# Antibody variants against a HypC-family hydrogenase chaperone

The surface covered by this antibody Fv spanned several strands, their neighbouring loops and one side of a helix, mixing hydrophobic and charged side chains. It belonged to a HypC/HybG/HupF family hydrogenase formation chaperone from Gammaproteobacteria. All structures and binding effects described here were computed, and none was measured.

Target sequence: MCLGVPAQIIAIADAEQQLVTVSLNGLKRDVNAACVWTETPETLLEQWVLVHVGFALAIVSEQEANETLELIQQMGCNDEIH

Starting antibody: VH: QVQLQESGPGLVKPSETLSLTCTVSGFTGPFPSDHWVRQAPGKGLEWLGVINSNGNTNYNTPFTSRLTISVDTSKNQFSLKLSSVTAADTAVYYCARERAYYLLHWGQGTLVTVSS VL: EIVLTQSPDFQSVTPKEKVTITCRASQSIKTILHWYQQKPDQSPKLLIKHASILESGIPSRFSGSGSGTDFTLTINSLEAEDAATYYCQQNDDDLVTFGQGTKLEIK

A model of the two together, with the target as the first chain:
């Protein structure tokens, strides 16, 4: 069971719907960022988030994102972004 | 302080292969994506292609049959090969390193002339 | 392929004036649009990332706006050193493209 897959925010897809575009290894997808949304959503750009079931659940550091990806590879749980 | 430097021959004969190497120093980030961009004299910027850290490539459509980009991570280098060149391939060639889908670090560029 | 069309191709401008350069994408690219400045015989230099975010070290007279298909670079009080060619760049699809460039000269 995977809690979430790290991905990097590269765009604000729709500010009214609180959607961001995330990327991992060149694979892009729009996710709901309501859980991490702020009054200044531009501050989300380039941040790493954990993505689960189409939601960005938490902001994590780049180091935490790398550590999580290593764990996911060991466990074989990489379906949330593909 | 990431620095990129292009190297290779400045003169290439028509029909031969243009070959360039970009050496990267001062790298501090994971997951680099590295690009080649060229600029013919007096013209605009033309994107050639990208190589990701996992070795995957994506090439601009007109170049898919002639272009190869490769990486040597042990030397912090990535390379361009463009086959069957003509005078239209005369340009300044830049290497660049991406951050979050923008090209943040650029080499100084090297002029390659295709001439007999 | 996403085509970026800049306007104008060329503009001769007076120092201290406001300059506006536009970039139009052939389809929505969200905010995945970036602006570069290139002075003669130099490499391009990033000015604006993600449509509107000023890169570190770039003077505050530069600003960017837009999303979707219509984007604008603004210089709010032109300085002599701003004479250069400006390019927009997108990276939303599998292919990177640049606009054709906008050359600014000082009167």
């Amino acid at each position: 069971m995977c809690l979430g897959v790290p991905a990097q925010i590269i765009a604000i897809a729709d500010a009214e719907q609180q959607l961001v575009t995330v990327s991992l290894n060149g694979l892009k997808r729009d996710v709901n960022a309501a859980c991490v949304w702020t009054e200044t959503p531009e501050t989300l750009l380039e941040q790493w988030v954990l993505v689960h079931v189409g939601f960005a659940l938490a902001i994590v550091s780049e180091q935490e994102a790398n550590e999580t990806l290593e764990l996911i590879q060991q466990m074989g749980c990489n379906d949330e972004i593909h | 302080q990431v620095q990129l430097q292009e190297s290779g021959p400045g003169l290439v004969k028509p029909s031969e292969t243009l070959s360039l190497t970009c050496t990267v120093s001062g790298f501090t980030g994971p997951f680099p994506s590295d690009h080649w961009v060229r600029q013919a004299p007096g013209k605009g910027l033309e994107w050639l292609g990208v190589i990701n850290s996992n070795g995957n490539t994506n090439y601009n459509t007109p170049f898919t049959s002639r272009l190869t980009i490769s990486v040597d991570t042990s030397k912090n280098q990535f390379s361009l090969k463009l086959s069957s060149v003509t005078a239209a391939d005369t340009a300044v060639y830049y290497c660049a390193r991406e951050r979050a889908y923008y090209l943040l670090h650029w080499g100084q560029g090297t002029l390659v002339t295709v001439s007999s | 392929e996403i085509v970026l069309t800049q306007s104008p191709d060329f503009q001769s401008v007076t120092p201290k004036e406001k300059v506006t350069i536009t970039c139009r994408a052939s389809q929505s690219i969200k905010t995945i649009l970036h602006w570069y400045q290139q002075k003669p015989d130099q490499s391009p230099k990033l000015l604006i990332k993600h449509a509107s975010i000023l890169e570190s070290g770039i003077p505050s007279r530069f600003s960017g706006s837009g999303s979707g298909t219509d984007f604008t670079l603004t210089i709010n009080s032109l300085e002599a050193e701003d004479a250069a060619t400006y390019y927009c760049q997108q990276n939303d699809d599998d292919l990177v493209t640049f606009g054709q460039g906008t050359k600014l000269e000082i009167k």

Antibody residues are marked HC (heavy chain) or LC (light chain), and unmarked residues belong to the target. Numbering is sequential along each chain.

## 1. HC positions 31 and 52

Isoleucine in place of HC Phe31, together with tyrosine in place of HC Asn52, gave a large predicted gain. In CDR-H1, phenylalanine had rested on the target's Asn66 and Leu69; isoleucine met Trp48, Glu62, Ala65 and Asn66, and its backbone hydrogen-bonded to Glu62. In CDR-H2, tyrosine covered Asn25 and Gly26, where asparagine had found no lasting partner. HC Asn54 also reached Asn25, while HC Arg99 lost its salt bridge to Glu46.

Broader packing probably helped, though neither mutation was tested alone. Both were carried forward as the baseline.

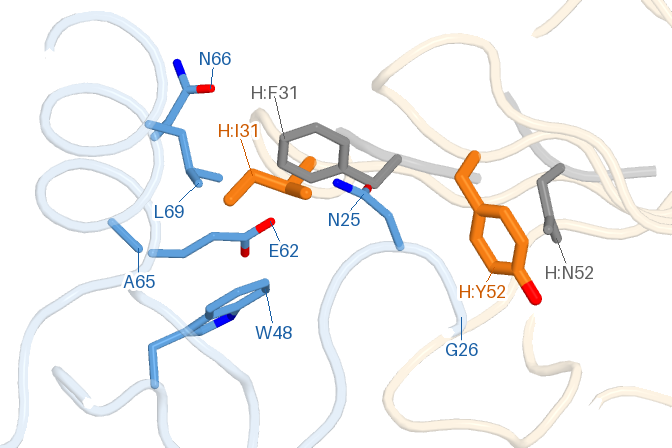
Isoleucine in place of HC Phe31 and tyrosine in place of HC Asn52, with old side chains gray, new ones orange and target residues, including Asn25, Trp48 and Glu62, blue. In every panel, a dashed line is a polar contact in that particular model; a bond that most other predictions lack is treated as absent in the text.

## 2. HC position 100

With glutamine in place of HC Ala100, the candidate was far less likely to bind, by the model. This CDR-H3 alanine had sat against Glu46. Glutamine could not be placed reliably, so crowding by the longer side chain was only a possible explanation.

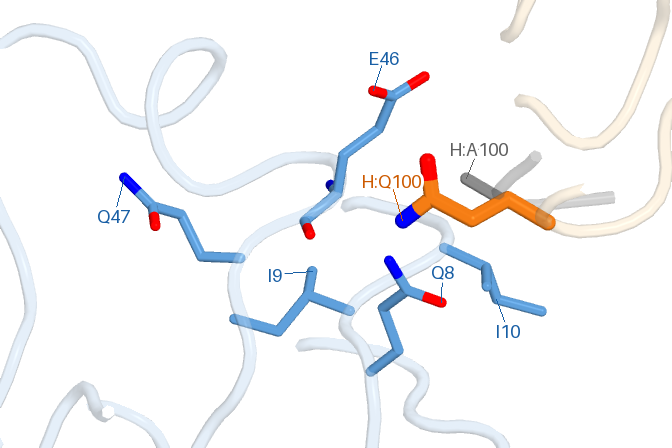
Glutamine in place of HC Ala100, with target Gln8, Ile10 and Glu46.

## 3. HC position 54

Proline in place of HC Asn54 was predicted to diminish binding sharply. Asparagine had leaned on Asn25, which proline only grazed, and HC Ile31 lost Glu62 and Ala65. Proline restricts the backbone and may have reshaped CDR-H2.

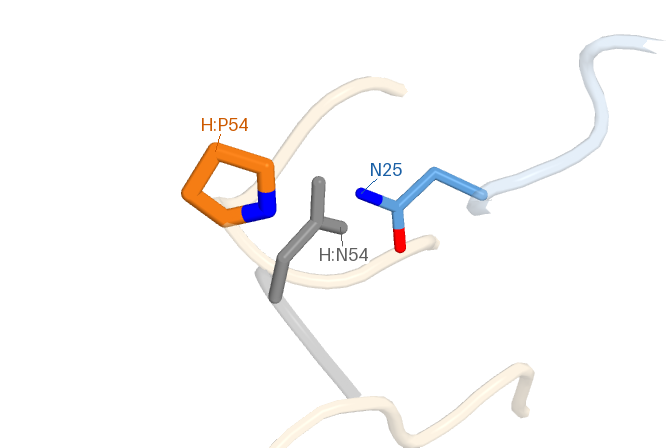
Proline in place of HC Asn54, with target Asn25.

## 4. HC position 31

Tryptophan in place of HC Ile31 brought a large predicted loss. Isoleucine's contacts with Trp48 and the helix disappeared, and the bulky indole formed no stable ones. LC Ile32 also came away from Ile10, suggesting a disturbance beyond the mutated loop.

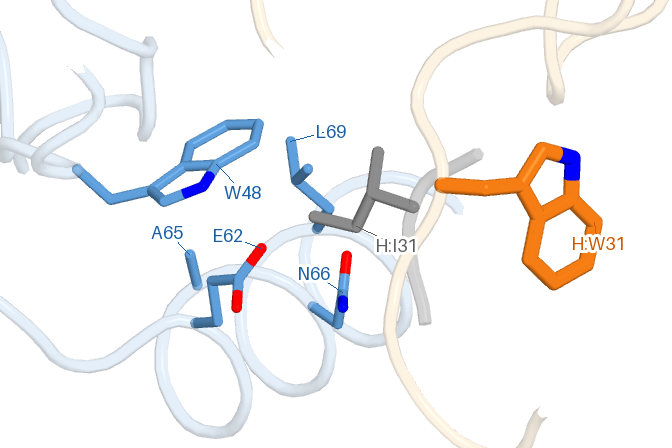
Tryptophan in place of HC Ile31, with target Trp48, Glu62 and Asn66.

## 5. HC position 52

Leucine in place of HC Tyr52 made the antibody less likely to bind, by the model. Leucine merely brushed Asn25 and Gly26, and HC Ile31 lost Trp48 and Glu62. A flat ring may have suited the exposed backbone around glycine better than a branched chain did.

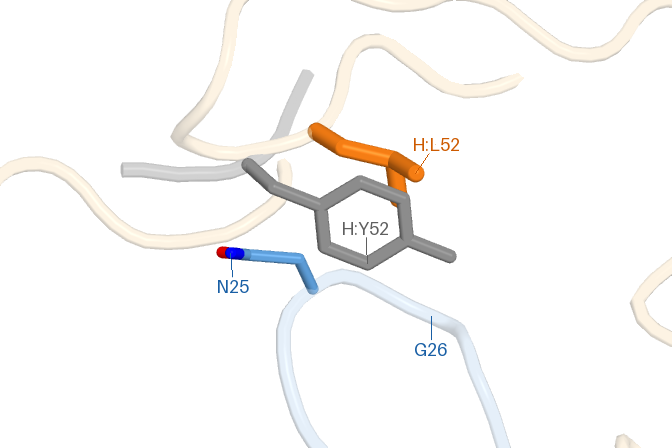
Leucine in place of HC Tyr52, with target Asn25 and Gly26.

## 6. HC position 31

Valine in place of HC Ile31 was predicted to diminish binding. One carbon smaller, it kept Trp48 and picked up Leu69 but gave up Glu62, Ala65 and Asn66. As with tryptophan, LC Ile32 lost Ile10, so the cost may have come from altered seating of the antibody.

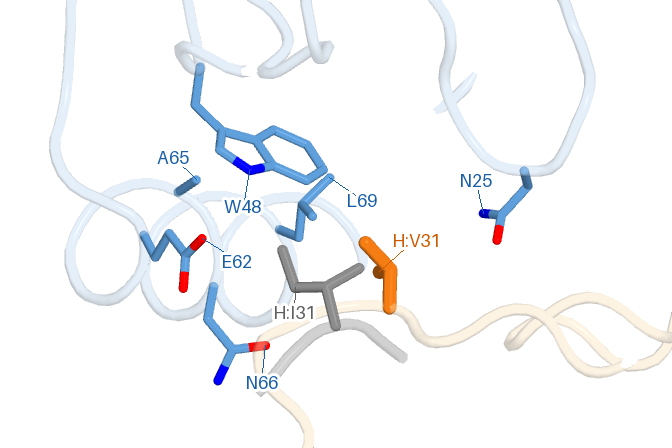
Valine in place of HC Ile31, with target Trp48, Glu62 and Leu69.

## 7. HC position 100 and LC position 50

This candidate put phenylalanine in place of both HC Ala100 and LC His50, for a large predicted loss. Both original residues had touched Glu46, and the CDR-L2 histidine had hydrogen-bonded to it and to the Ile10 backbone. Phenylalanine's ring cannot make those bonds, but no dependable structure emerged, and the two effects could not be separated.

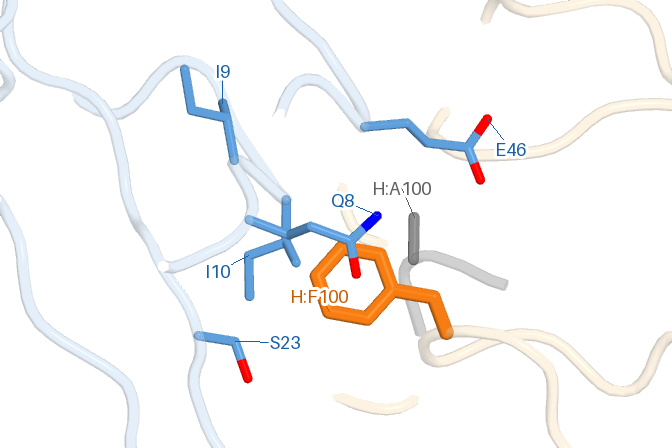
Phenylalanine in place of HC Ala100, with target Ile10, Ser23 and Glu46.

## 8. HC positions 52 and 100

Histidine in place of HC Tyr52 and serine in place of HC Ala100 left the candidate much less likely to bind, by the model. Histidine kept Asn25 but lost Gly26, while serine met Glu46 as alanine had. HC Ile31 traded Glu62 and Ala65 for Leu69. Either mutation could have been responsible.

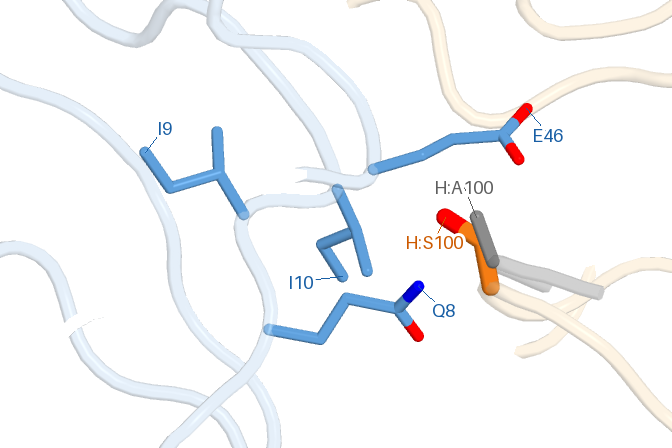
Serine in place of HC Ala100, with target Gln8, Ile10 and Glu46.

## 9. HC position 100 and LC position 91

Glutamine in place of both HC Ala100 and LC Asn91 was predicted to diminish binding greatly. Alanine had contacted Glu46, while the CDR-L3 asparagine had scarcely reached Lys28; the new arrangement was too uncertain to interpret. The HC mutation had already fared poorly alone, and the LC mutation did not rescue it.

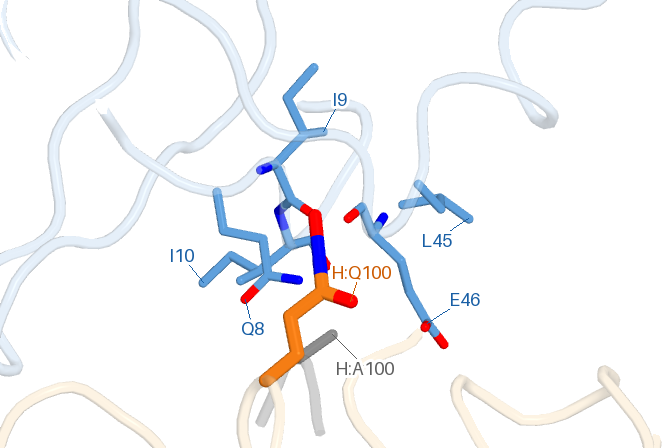
Glutamine in place of HC Ala100, with target Ile10, Leu45 and Glu46.

## 10. LC position 50

Tyrosine in place of LC His50 produced a large predicted loss. It lay against Ile10, Leu45 and Glu46 but lacked histidine's hydrogen bonds to Glu46 and the Ile10 backbone. HC Ile31 also slipped off Glu62 and Ala65. Packing apparently could not replace the compact imidazole's polar contacts.

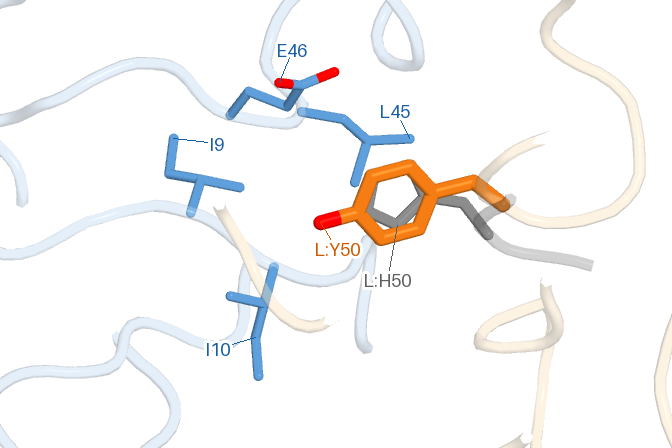
Tyrosine in place of LC His50, with target Ile10, Leu45 and Glu46.

## 11. HC position 52

With glycine in place of HC Tyr52, the antibody was far less likely to bind, by the model. Removing the side chain ended this position's contacts with Asn25 and Gly26, and HC Ile31 lost Trp48 and Glu62. The ring may therefore have helped position CDR-H1 as well.

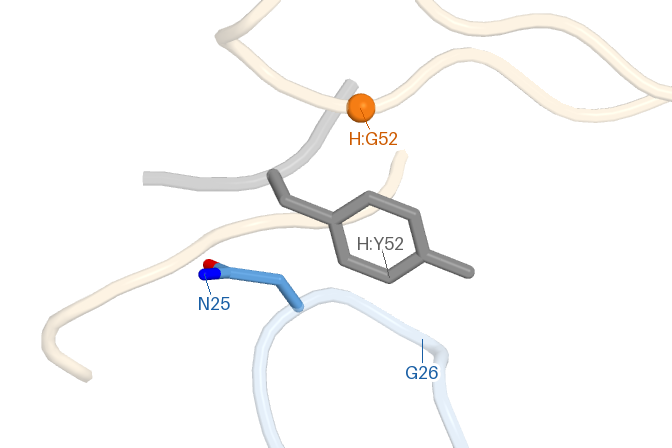
Glycine in place of HC Tyr52, with target Asn25 and Gly26.

## 12. LC position 92

Serine in place of LC Asp92 was predicted to boost binding, and it joined the baseline. The CDR-L3 aspartate had used its backbone to hydrogen-bond to Lys28, which serine hardly contacted. Meanwhile, LC Lys30 gained a hydrogen bond to Thr21. Removing a negative charge may have freed that LC lysine; the local contacts alone did not explain the gain.

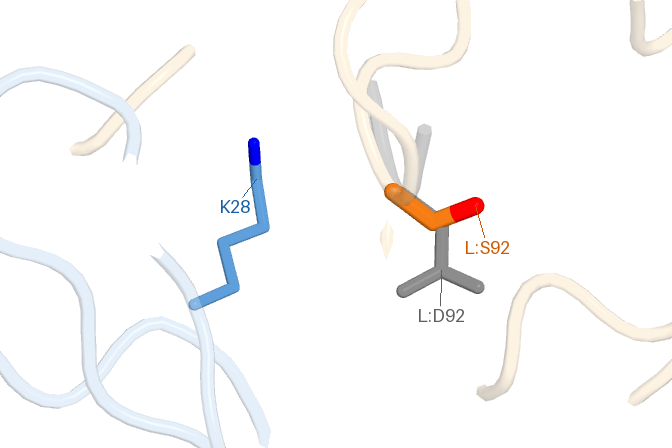
Serine in place of LC Asp92, with target Lys28.

## 13. HC position 52

Serine in place of HC Tyr52 gave a large predicted loss against the updated baseline. It held neither Asn25 nor Gly26, and HC Ile31 lost Glu62 and Ala65. A hydroxyl without the ring's reach and surface seemed insufficient.

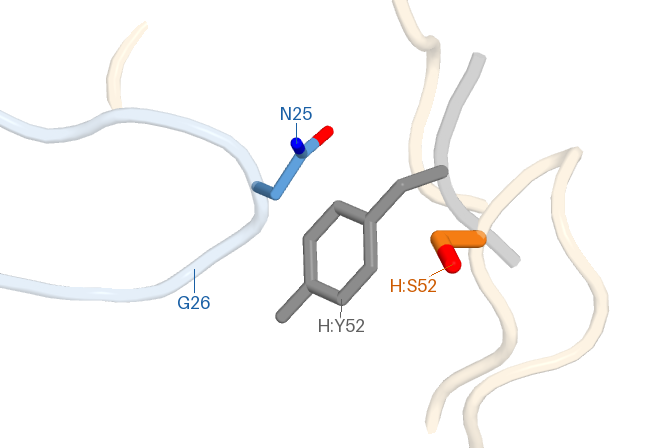
Serine in place of HC Tyr52, with target Asn25 and Gly26.

## 14. HC position 101

Threonine in place of HC Tyr101 made the candidate more likely to bind, by the model, and was carried forward. The CDR-H3 tyrosine had spanned Ile10, Gly26 and Lys28, whereas threonine kept only Ile10. LC Asn91 gained a hydrogen bond to Lys28, perhaps because the smaller residue left room. The gain came despite losing HC Ile31's backbone bond to Glu62 and LC Lys49's salt bridge to Glu46.

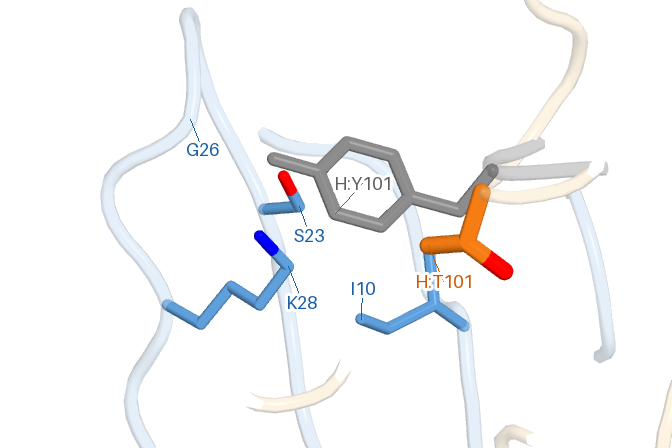
Threonine in place of HC Tyr101, with target Ile10, Gly26 and Lys28.

## 15. HC position 102

Phenylalanine in place of HC Tyr102 left predicted binding about the same, and the baseline stood. The CDR-H3 ring stayed against Glu46 but no longer hydrogen-bonded to it. Renewed contacts with Glu46, a salt bridge from LC Lys49 and packing from LC His50, may have compensated.

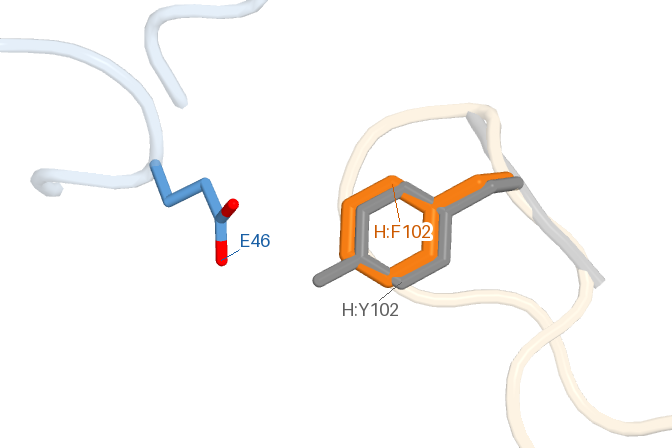
Phenylalanine in place of HC Tyr102, with target Glu46.

## 16. HC position 31

Proline in place of HC Ile31 made little predicted difference and was not kept. Isoleucine had touched Trp48, Ala65 and Asn66; proline had no persistent partner, and HC Pro30 lost Glu62. The contacts did not explain why this was tolerated when valine and tryptophan were not, although those were tested on an earlier baseline.

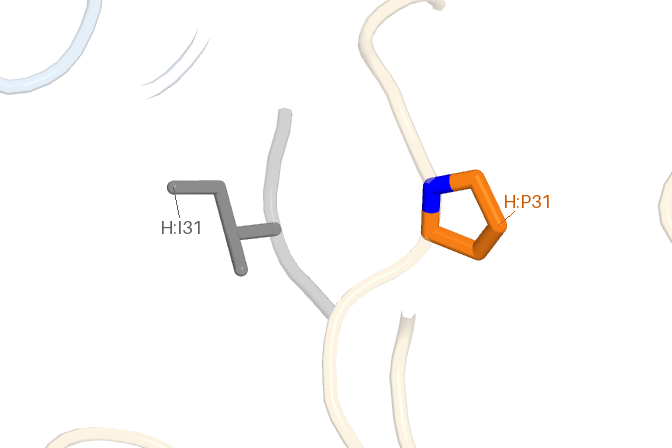
Proline in place of HC Ile31, with the old binder laid onto the new pose and no target residue close enough to draw.

## 17. HC position 53

With phenylalanine in place of HC Ser53, the candidate was about as likely to bind, by the model, so serine stayed. Serine had hydrogen-bonded to Asn25 from CDR-H2. Phenylalanine did so through its backbone, as did HC Asn54, and its ring reached Leu69, Glu70 and Gln73. The added contact brought no clear predicted benefit.

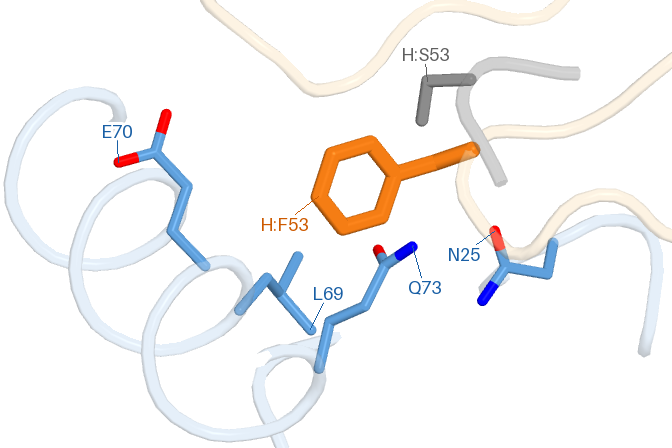
Phenylalanine in place of HC Ser53, with target Asn25, Leu69, Glu70 and Gln73.

## What this target wants from a binder

Candidate 14 was the best overall and far more likely to bind than the start, by the model. It carried HC Ile31, HC Tyr52, HC Thr101 and LC Ser92, and its interface was predicted with confidence.

Final antibody: VH: QVQLQESGPGLVKPSETLSLTCTVSGFTGPIPSDHWVRQAPGKGLEWLGVIYSNGNTNYNTPFTSRLTISVDTSKNQFSLKLSSVTAADTAVYYCARERATYLLHWGQGTLVTVSS VL: EIVLTQSPDFQSVTPKEKVTITCRASQSIKTILHWYQQKPDQSPKLLIKHASILESGIPSRFSGSGSGTDFTLTINSLEAEDAATYYCQQNSDDLVTFGQGTKLEIK

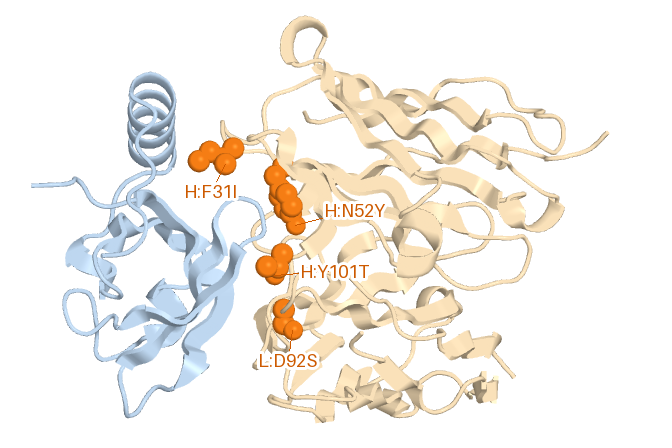
The whole final complex, with the target pale blue, the binder pale orange and side chains that differ from the start as orange spheres.

The predictions favored tyrosine at HC 52 over the target's Asn25–Gly26 loop, with leucine, serine and glycine all faring worse. Around Glu46, they favored a small alanine at HC 100 and a hydrogen-bonding histidine at LC 50, while HC 102 accepted tyrosine or phenylalanine. Near Ile10 and Lys28, they preferred small, neutral, polar residues: threonine at HC 101 and serine at LC 92. Isoleucine at HC 31 suited Trp48 and the helix, although the proline result suggested that its packing was dispensable in the final setting.

The predictions argued against longer side chains at HC 100, tyrosine at LC 50, proline at HC 54, and tryptophan or valine at HC 31. Extra contact alone, as at HC 53, did not ensure a predicted gain.